A glutamate on one helix of the bacterial RNA-binding protein YhbY stood at the centre of the site bound by the antibody Fv studied here. Other acidic residues shared its helix, and a neighbouring loop and strand offered hydrophobic side chains. All structures and outcomes below came from a structural model and remain plausible but untested predictions.

The target sequence was: MQLAGFQRKHLKGLAHGLKPIVFVGKEGLTDPVHDAVEEALLGHELIKVRFLDFKDQRKDLAEKLAKKSQSALVGMIGHLAILYRPHPEPEHRRVELPTKKDKKEKKKDK

The starting Fv was: VH: DVKLQESGGGLVQPGGSLKLSCAASGFTLSSGGNSWVRQTPEKRLEWVAYINYSGDRTYYPDTVKGRFTISRDNAKNTLYLQMNSLKEDTAMYYCARMQYTYDYSSYDSVWGAGTTVTVSS VL: DIQMTQSPSSLSASLGGKVTITCKASQDIHELLAWYQHKPGKGPRLLIHYADNLQPGIPSRFSGSGSGRDYSFSISNLEPEDIATYYCLQNFLYRTFGGGTKLEIK

Predicted starting complex, target first:
Amino acid sequence: MQLAGFQRKHLKGLAHGLKPIVFVGKEGLTDPVHDAVEEALLGHELIKVRFLDFKDQRKDLAEKLAKKSQSALVGMIGHLAILYRPHPEPEHRRVELPTKKDKKEKKKDK
Amino acid sequence: DVKLQESGGGLVQPGGSLKLSCAASGFTLSSGGNSWVRQTPEKRLEWVAYINYSGDRTYYPDTVKGRFTISRDNAKNTLYLQMNSLKEDTAMYYCARMQYTYDYSSYDSVWGAGTTVTVSS
Amino acid sequence: DIQMTQSPSSLSASLGGKVTITCKASQDIHELLAWYQHKPGKGPRLLIHYADNLQPGIPSRFSGSGSGRDYSFSISNLEPEDIATYYCLQNFLYRTFGGGTKLEIK
Repeated sequence: MQLAGFQRKHLKGLAHGLKPIVFVGKEGLTDPVHDAVEEALLGHELIKVRFLDFKDQRKDLAEKLAKKSQSALVGMIGHLAILYRPHPEPEHRRVELPTKKDKKEKKKDK
Repeated sequence: DVKLQESGGGLVQPGGSLKLSCAASGFTLSSGGNSWVRQTPEKRLEWVAYINYSGDRTYYPDTVKGRFTISRDNAKNTLYLQMNSLKEDTAMYYCARMQYTYDYSSYDSVWGAGTTVTVSS
Repeated sequence: DIQMTQSPSSLSASLGGKVTITCKASQDIHELLAWYQHKPGKGPRLLIHYADNLQPGIPSRFSGSGSGRDYSFSISNLEPEDIATYYCLQNFLYRTFGGGTKLEIK
């Protein structure tokens, strides 16, 4: 999934106050970790994943998580990876992803 | 109104089999993971089975692995627990929306009222 | 497996009082700990998730705290409806419940 620069900035702002709910230990990207990412994305769409190890490998591992879950890697902050995937059902989406047209021009007409 | 309702409990002899059912209403089971949890006569709670959102992965603790099978029928919105080779498995069995990871939403805390399984010779 | 040691196993306290229950994990669980209330004839009820976050609809007299391996749960201004058994649950790696604490109000 590809994100524009303004979309990444928007999602990073929303992610600022989130706590990590998926943790990757020294055993790496196990099947339970992939299940955890999938459940978290279905429930929250925007999540933080914390790496408990893997000093120089974290970004590569985060990219593998994103690819497997068909999500976007929004960015890295130290030990944290920010992942985004909108809910498959548009009516269940909680995180609004702005577009160039999405300037609030149609939310309220006055 | 979200609800889980278990059924199929009863008295069974050691070595026997029993299949529990859990019907969900007010939410879709396949939107996340689901679990079976049991309360022993000693009042301990034990997780005994988990099925992920897609149904392609299941997990069990060693105490029941190879004897219990969790499954889900998405068309009926129903969770199952097939229990074979029953032995020290007497407990109240609950189905729960209990995902592999912790979910903040209120739907993560949906539990049934339980169904009793008694293994007695 | 992560083991959870919950203390005490039973409590007796007065109406309006305060009680504290503790859980200790055998390893760091990174605040992935929940507290449940269980009454006979009903399924367990989630009160607190992620160590200190109250579920919607749960009174503020319930609270949780802790980090690493050490976690606490408190009920202040005890009411008769608080008679129950309380359990911690770690969900960092699989699921492990504490042994439970039976609360009675005298």

Numbering ran sequentially along each chain. Initially, the heavy-chain CDRs mostly faced the target's acidic helix, including the central E39, while the light-chain CDRs covered target residues K19 to I21, F23 and L52. Each candidate was built on the best design so far, the current lead, and compared with it.

The first candidate carried heavy-chain Y100W in CDR-H3. The tyrosine lay against target P32 and A36, with a backbone hydrogen bond to E39. The replacement was predicted to be helpful and entered the lead. Tryptophan kept the same partners, so the contacts alone did not explain the gain, although its larger ring may have covered the surface better.

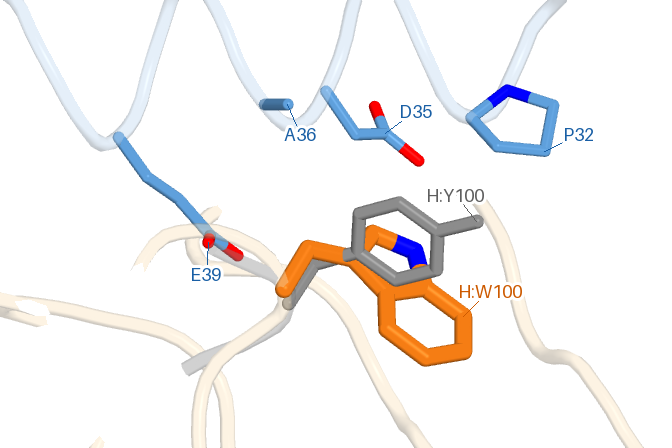
Heavy-chain Y100W is shown with target P32, D35, A36 and E39, with the old side chain gray, the new one orange and target residues blue. Throughout, dashed lines are the polar contacts of just the one model drawn; the discussion ignores those that don't recur across predictions.

Heavy-chain Y102G was then paired with light-chain F92L. The CDR-H3 tyrosine had touched target I21, and the CDR-L3 phenylalanine F23 and L52. The calculation favored the pair, and both were carried forward. Glycine only grazed target G43, H44 and R94, while leucine retained F23. The pose shifted, bringing heavy-chain Y53 against target P88 and parting heavy-chain N52 from D35. Removing bulk may have let the Fv settle differently, but neither replacement could be credited alone.

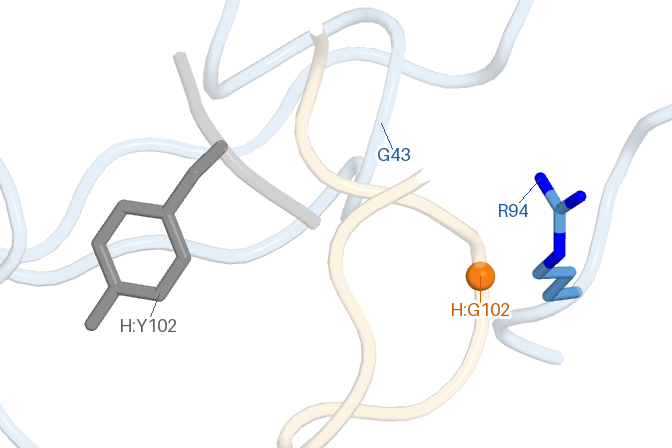
Heavy-chain Y102G is shown with target G43 and R94, the old binder being laid onto the new pose.

Heavy-chain Y53N replaced a CDR-H2 ring that rested on target E38, L42 and P88. This candidate ranked worse and was dropped. Asparagine reached only L42, and the pose moved, separating heavy-chain W100 from target I21. A small polar side chain probably could not span this patch.

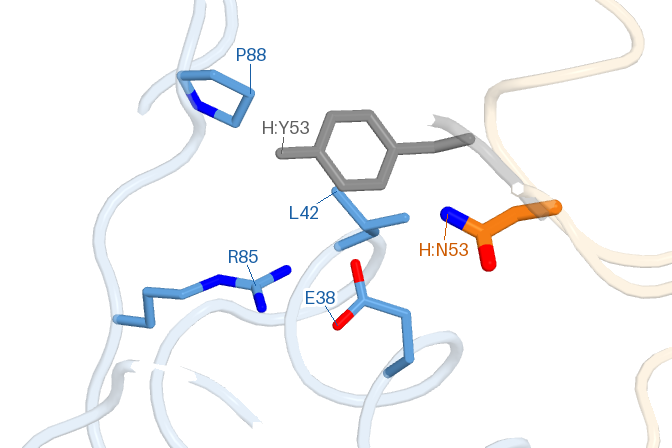
Heavy-chain Y53N is shown with target E38, L42, R85 and P88.

Light-chain Y94R altered a CDR-L3 tyrosine that contacted target P32 and D35 and hydrogen-bonded to the latter. It was predicted to be neutral, so the lead was unchanged. Arginine kept P32 and formed a salt bridge with D35, but heavy-chain R57 no longer lay against that aspartate. The new charge pair may merely have substituted for existing interactions.

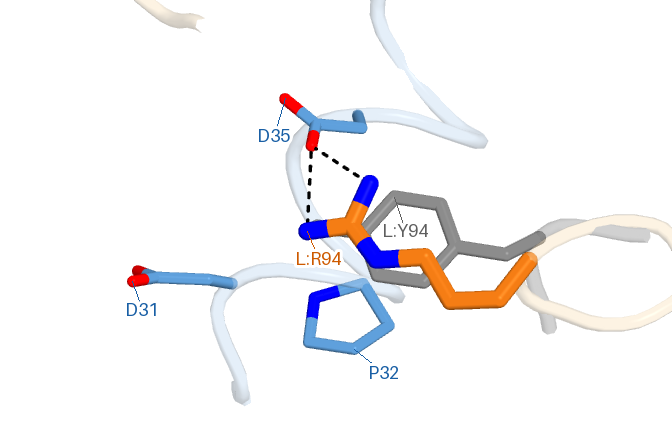
Light-chain Y94R is shown with target D31, P32 and D35.

In the current lead, heavy-chain W100 sat against target I21 and H44, and the next candidate carried W100R. It was predicted to be probably harmful and was not kept. Arginine hydrogen-bonded to target H44 and the G43 backbone, but left I21 and approached the positive R94. Repulsion and lost hydrophobic contact may have outweighed the new bonds.

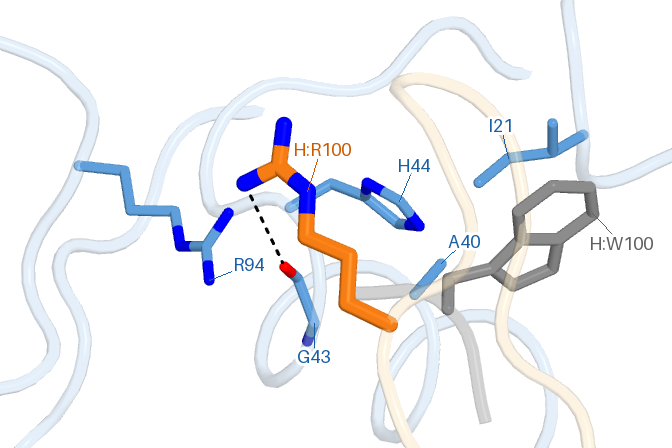
Heavy-chain W100R is shown with target I21, A40, G43, H44 and R94.

Heavy-chain Y104A and light-chain L93Y were introduced together, at positions touching target L18 and P32, respectively. The combination was disfavored by the calculation, and neither was retained. Alanine had no stable partner, and tyrosine only brushed target E27. Light-chain Y94 also lost its hold on target D35. Either vacated hydrophobic contact could have contributed.

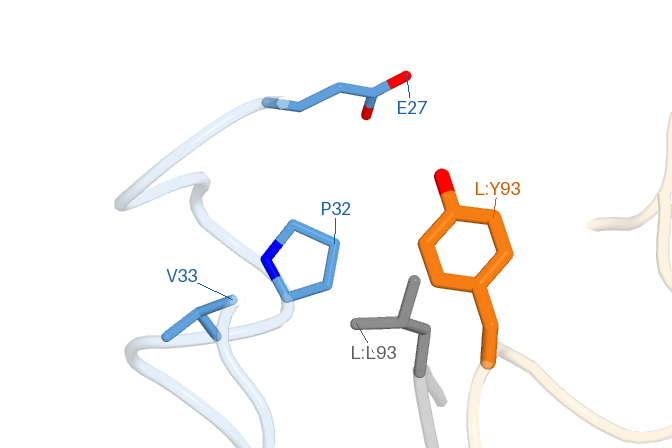
Light-chain L93Y is shown with target E27, P32 and V33.

Heavy-chain Y50R changed a CDR-H2 tyrosine that lay against target E39 and hydrogen-bonded to it. The candidate was predicted to bind more weakly and was set aside. Arginine formed a salt bridge with E39, but the ring contact disappeared, as did the interactions of light-chain Y94 with target D35. Complementary charge apparently did not compensate for the tyrosine's fit.

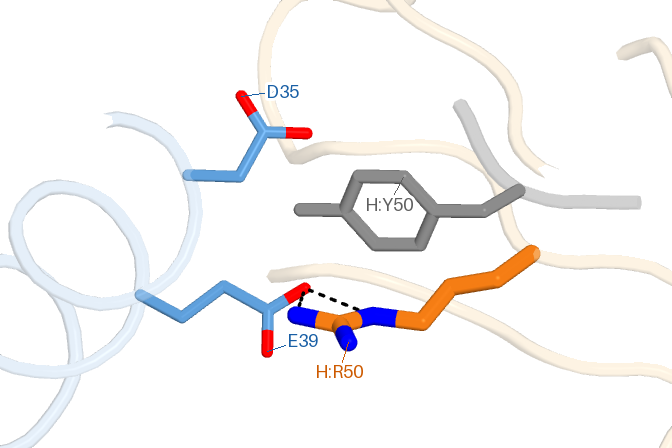
Heavy-chain Y50R is shown with target D35 and E39.

Another candidate combined heavy-chain N34T and W100Y. N34, in CDR-H1, had no persistent target contact, whereas W100 touched target I21 and H44. The pair ranked far worse and was discarded. Threonine likewise made no contact, and tyrosine kept I21 but lost H44. The smaller ring was a plausible cause, though this candidate could not separate the two effects.

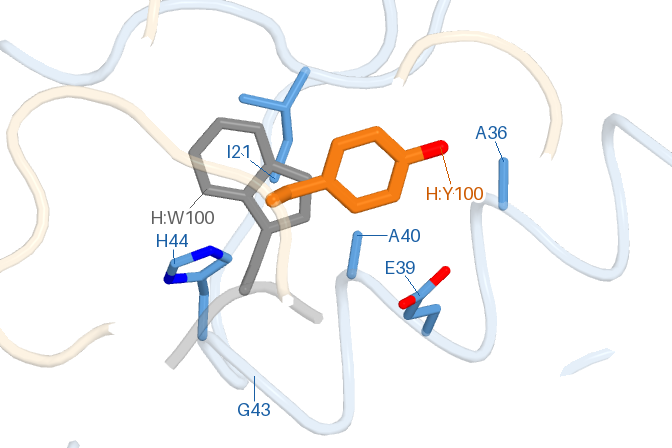
Heavy-chain W100Y is shown with target I21, A36, E39, A40, G43 and H44.

Heavy-chain S105N concerned a CDR-H3 serine without a stable target partner. The calculation predicted a benefit, and this candidate became the current lead. The residue now hydrogen-bonded to target H44 through its backbone, suggesting that asparagine acted by adjusting the loop's conformation.

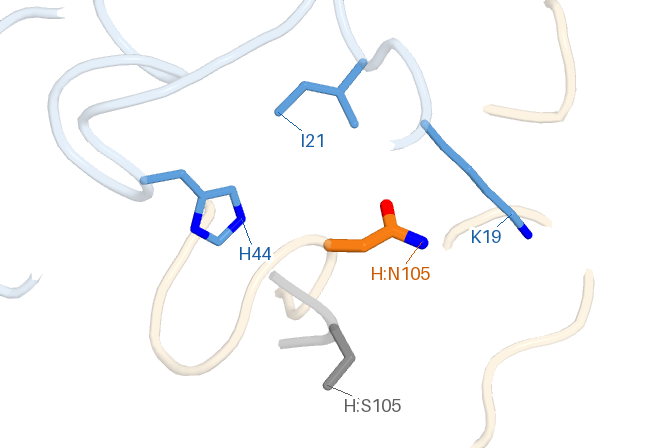
Heavy-chain S105N is shown with target K19, I21 and H44.

Heavy-chain W100H was tested in this lead, where tryptophan contacted target I21, E39, A40 and H44. It was predicted to be strongly deleterious, and tryptophan stayed. Histidine retained only E39, and the bond from heavy-chain N105 to target H44 vanished. The smaller, more polar ring probably could neither fill the space nor support the loop.

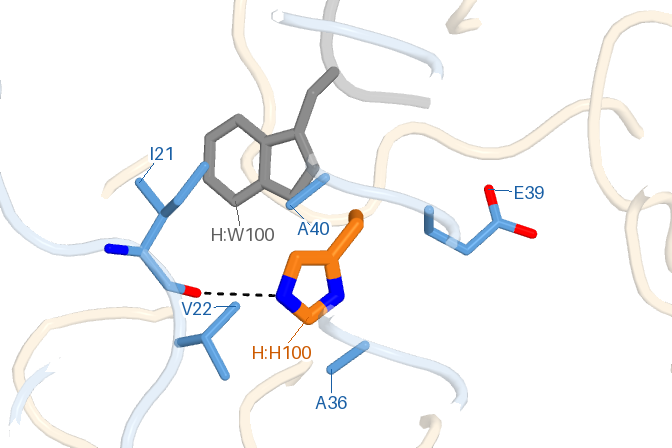
Heavy-chain W100H is shown with target I21, V22, A36, E39 and A40, the old binder being laid onto the new pose.

Heavy-chain W100Y, this time alone, replaced the same tryptophan and its contacts with target I21, E39, A40 and H44. The candidate was predicted to bind much more weakly and was not adopted. Tyrosine reached I21 and H44 but not E39 or A40. This suggested that the position needed the full breadth of an indole, and that W100Y could have accounted for the earlier loss alongside N34T.

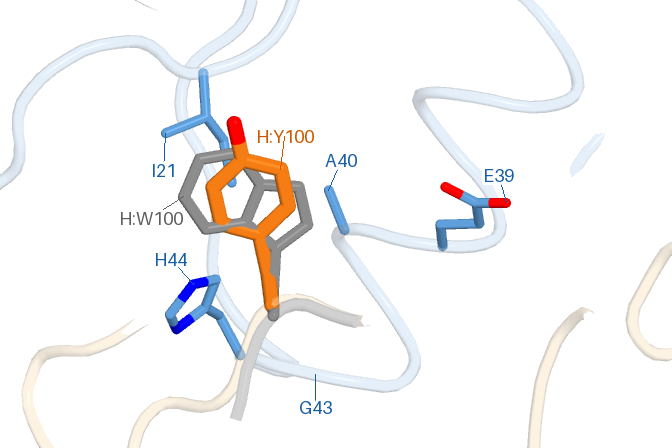
Heavy-chain W100Y is shown with target I21, E39, A40, G43 and H44.

Light-chain H30I exchanged a CDR-L1 histidine that rested on target F23 and L52. The calculation strongly disfavored it, leaving the lead intact. Isoleucine kept F23 and gained target P20 and R50, but lost L52. A flat ring may have suited this surface better than a branched side chain, although the contacts did not explain the size of the penalty.

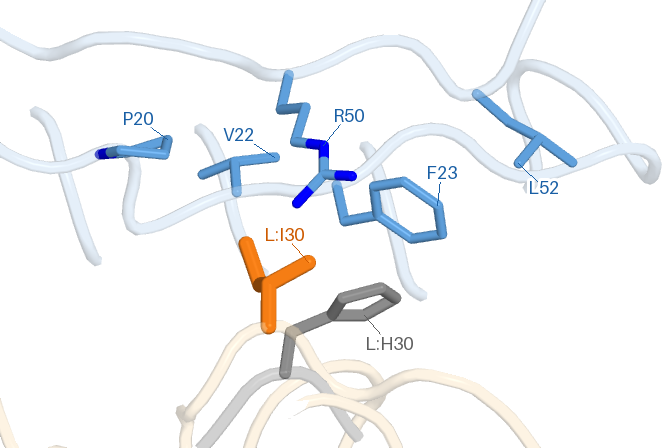
Light-chain H30I is shown with target P20, V22, F23, R50 and L52.

Heavy-chain R57N replaced a CDR-H2 arginine that lay along target D35 and formed a salt bridge with it, despite the like charge of target K68 nearby. This candidate ranked far worse and was dropped. Asparagine offered D35 only a hydrogen bond, the pose shifted, and heavy-chain W100 lost target I21 and A40. The long, charged side chain had probably helped to orient the Fv.

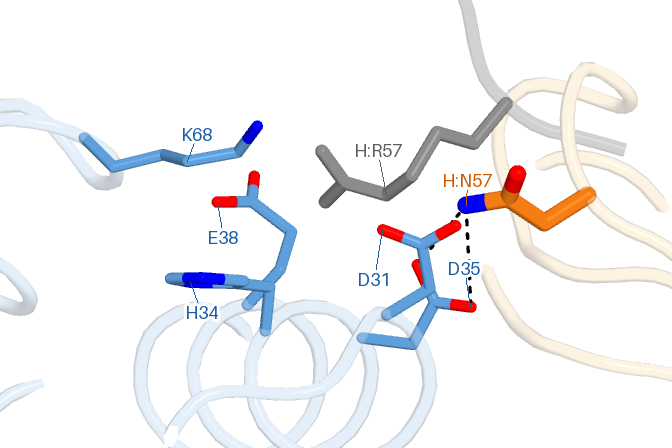
Heavy-chain R57N is shown with target D31, H34, D35, E38 and K68.

Heavy-chain Y50D revisited the tyrosine that hydrogen-bonded to target E39 and now lay against D35 as well. It was predicted to be very harmful and was not carried forward. Aspartate made no lasting contact, and light-chain L93 and Y94 lost target P32 and D35, respectively. A short, negative side chain was probably ill suited to the acidic helix. Together with Y50R, this pointed to a need for tyrosine's shape and hydroxyl.

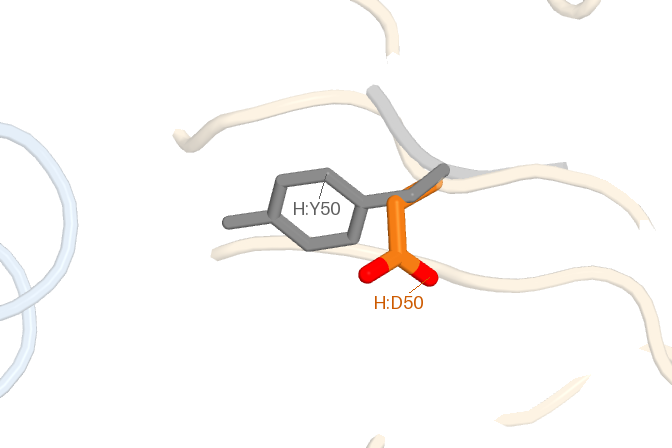
Heavy-chain Y50D is shown with the old binder laid onto the new pose and no target residue close enough to be drawn.

Light-chain R95K altered a CDR-L3 arginine that formed a salt bridge with target E39. Much weaker binding was predicted, so arginine remained. Despite its equal charge, lysine found no stable partner, and heavy-chain Y50 and W100 lost target D35 and A40, respectively. The reach and hydrogen-bonding geometry of the guanidinium group probably mattered.

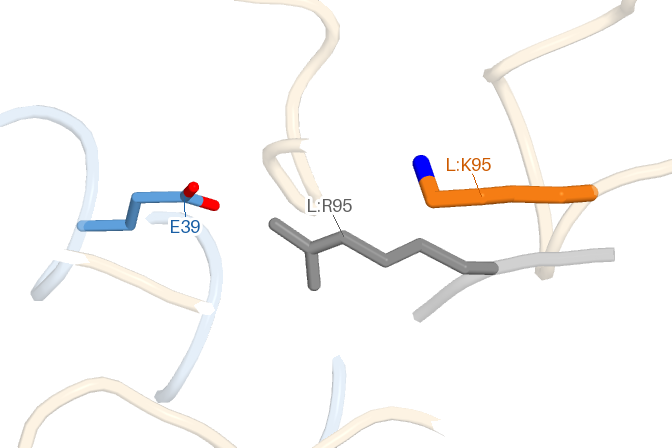
Light-chain R95K is shown with target E39.

The best design overall combined heavy-chain Y100W, Y102G and S105N with light-chain F92L. It ranked far better than the starting Fv, and its interface was predicted with confidence.

Its sequence was: VH: DVKLQESGGGLVQPGGSLKLSCAASGFTLSSGGNSWVRQTPEKRLEWVAYINYSGDRTYYPDTVKGRFTISRDNAKNTLYLQMNSLKEDTAMYYCARMQWTGDYNSYDSVWGAGTTVTVSS VL: DIQMTQSPSSLSASLGGKVTITCKASQDIHELLAWYQHKPGKGPRLLIHYADNLQPGIPSRFSGSGSGRDYSFSISNLEPEDIATYYCLQNLLYRTFGGGTKLEIK

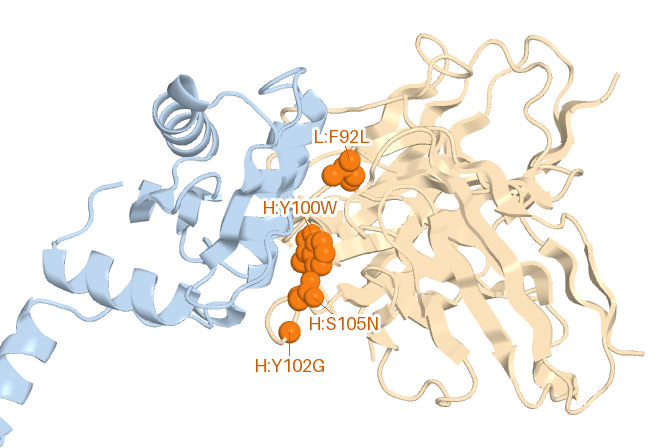
The final complex is shown with the target pale blue, the binder pale orange and side chains differing from the start as orange spheres.

On the target's acidic helix, the predictions favored heavy-chain R57 opposite D35, light-chain R95 opposite E39, and heavy-chain Y50 against both. Light-chain position 94 accepted tyrosine or arginine. Heavy-chain position 100 called for tryptophan spanning target I21, E39, A40 and H44. Rings were also preferred at heavy-chain Y53, over target E38, L42 and P88, and at light-chain H30, over target F23 and L52.

Heavy-chain G102 and N105 added backbone bonds to target R94 and H44, although the glycine was tested only alongside light-chain L92. Heavy-chain Y104 and light-chain L93 appeared worth keeping, also on paired evidence. The predictions argued against shrinking the interface rings of heavy-chain Y50, Y53 and W100, placing an acid opposite the acidic helix, shortening the two salt-bridging arginines, or giving up a well-fitted ring merely to gain a charge.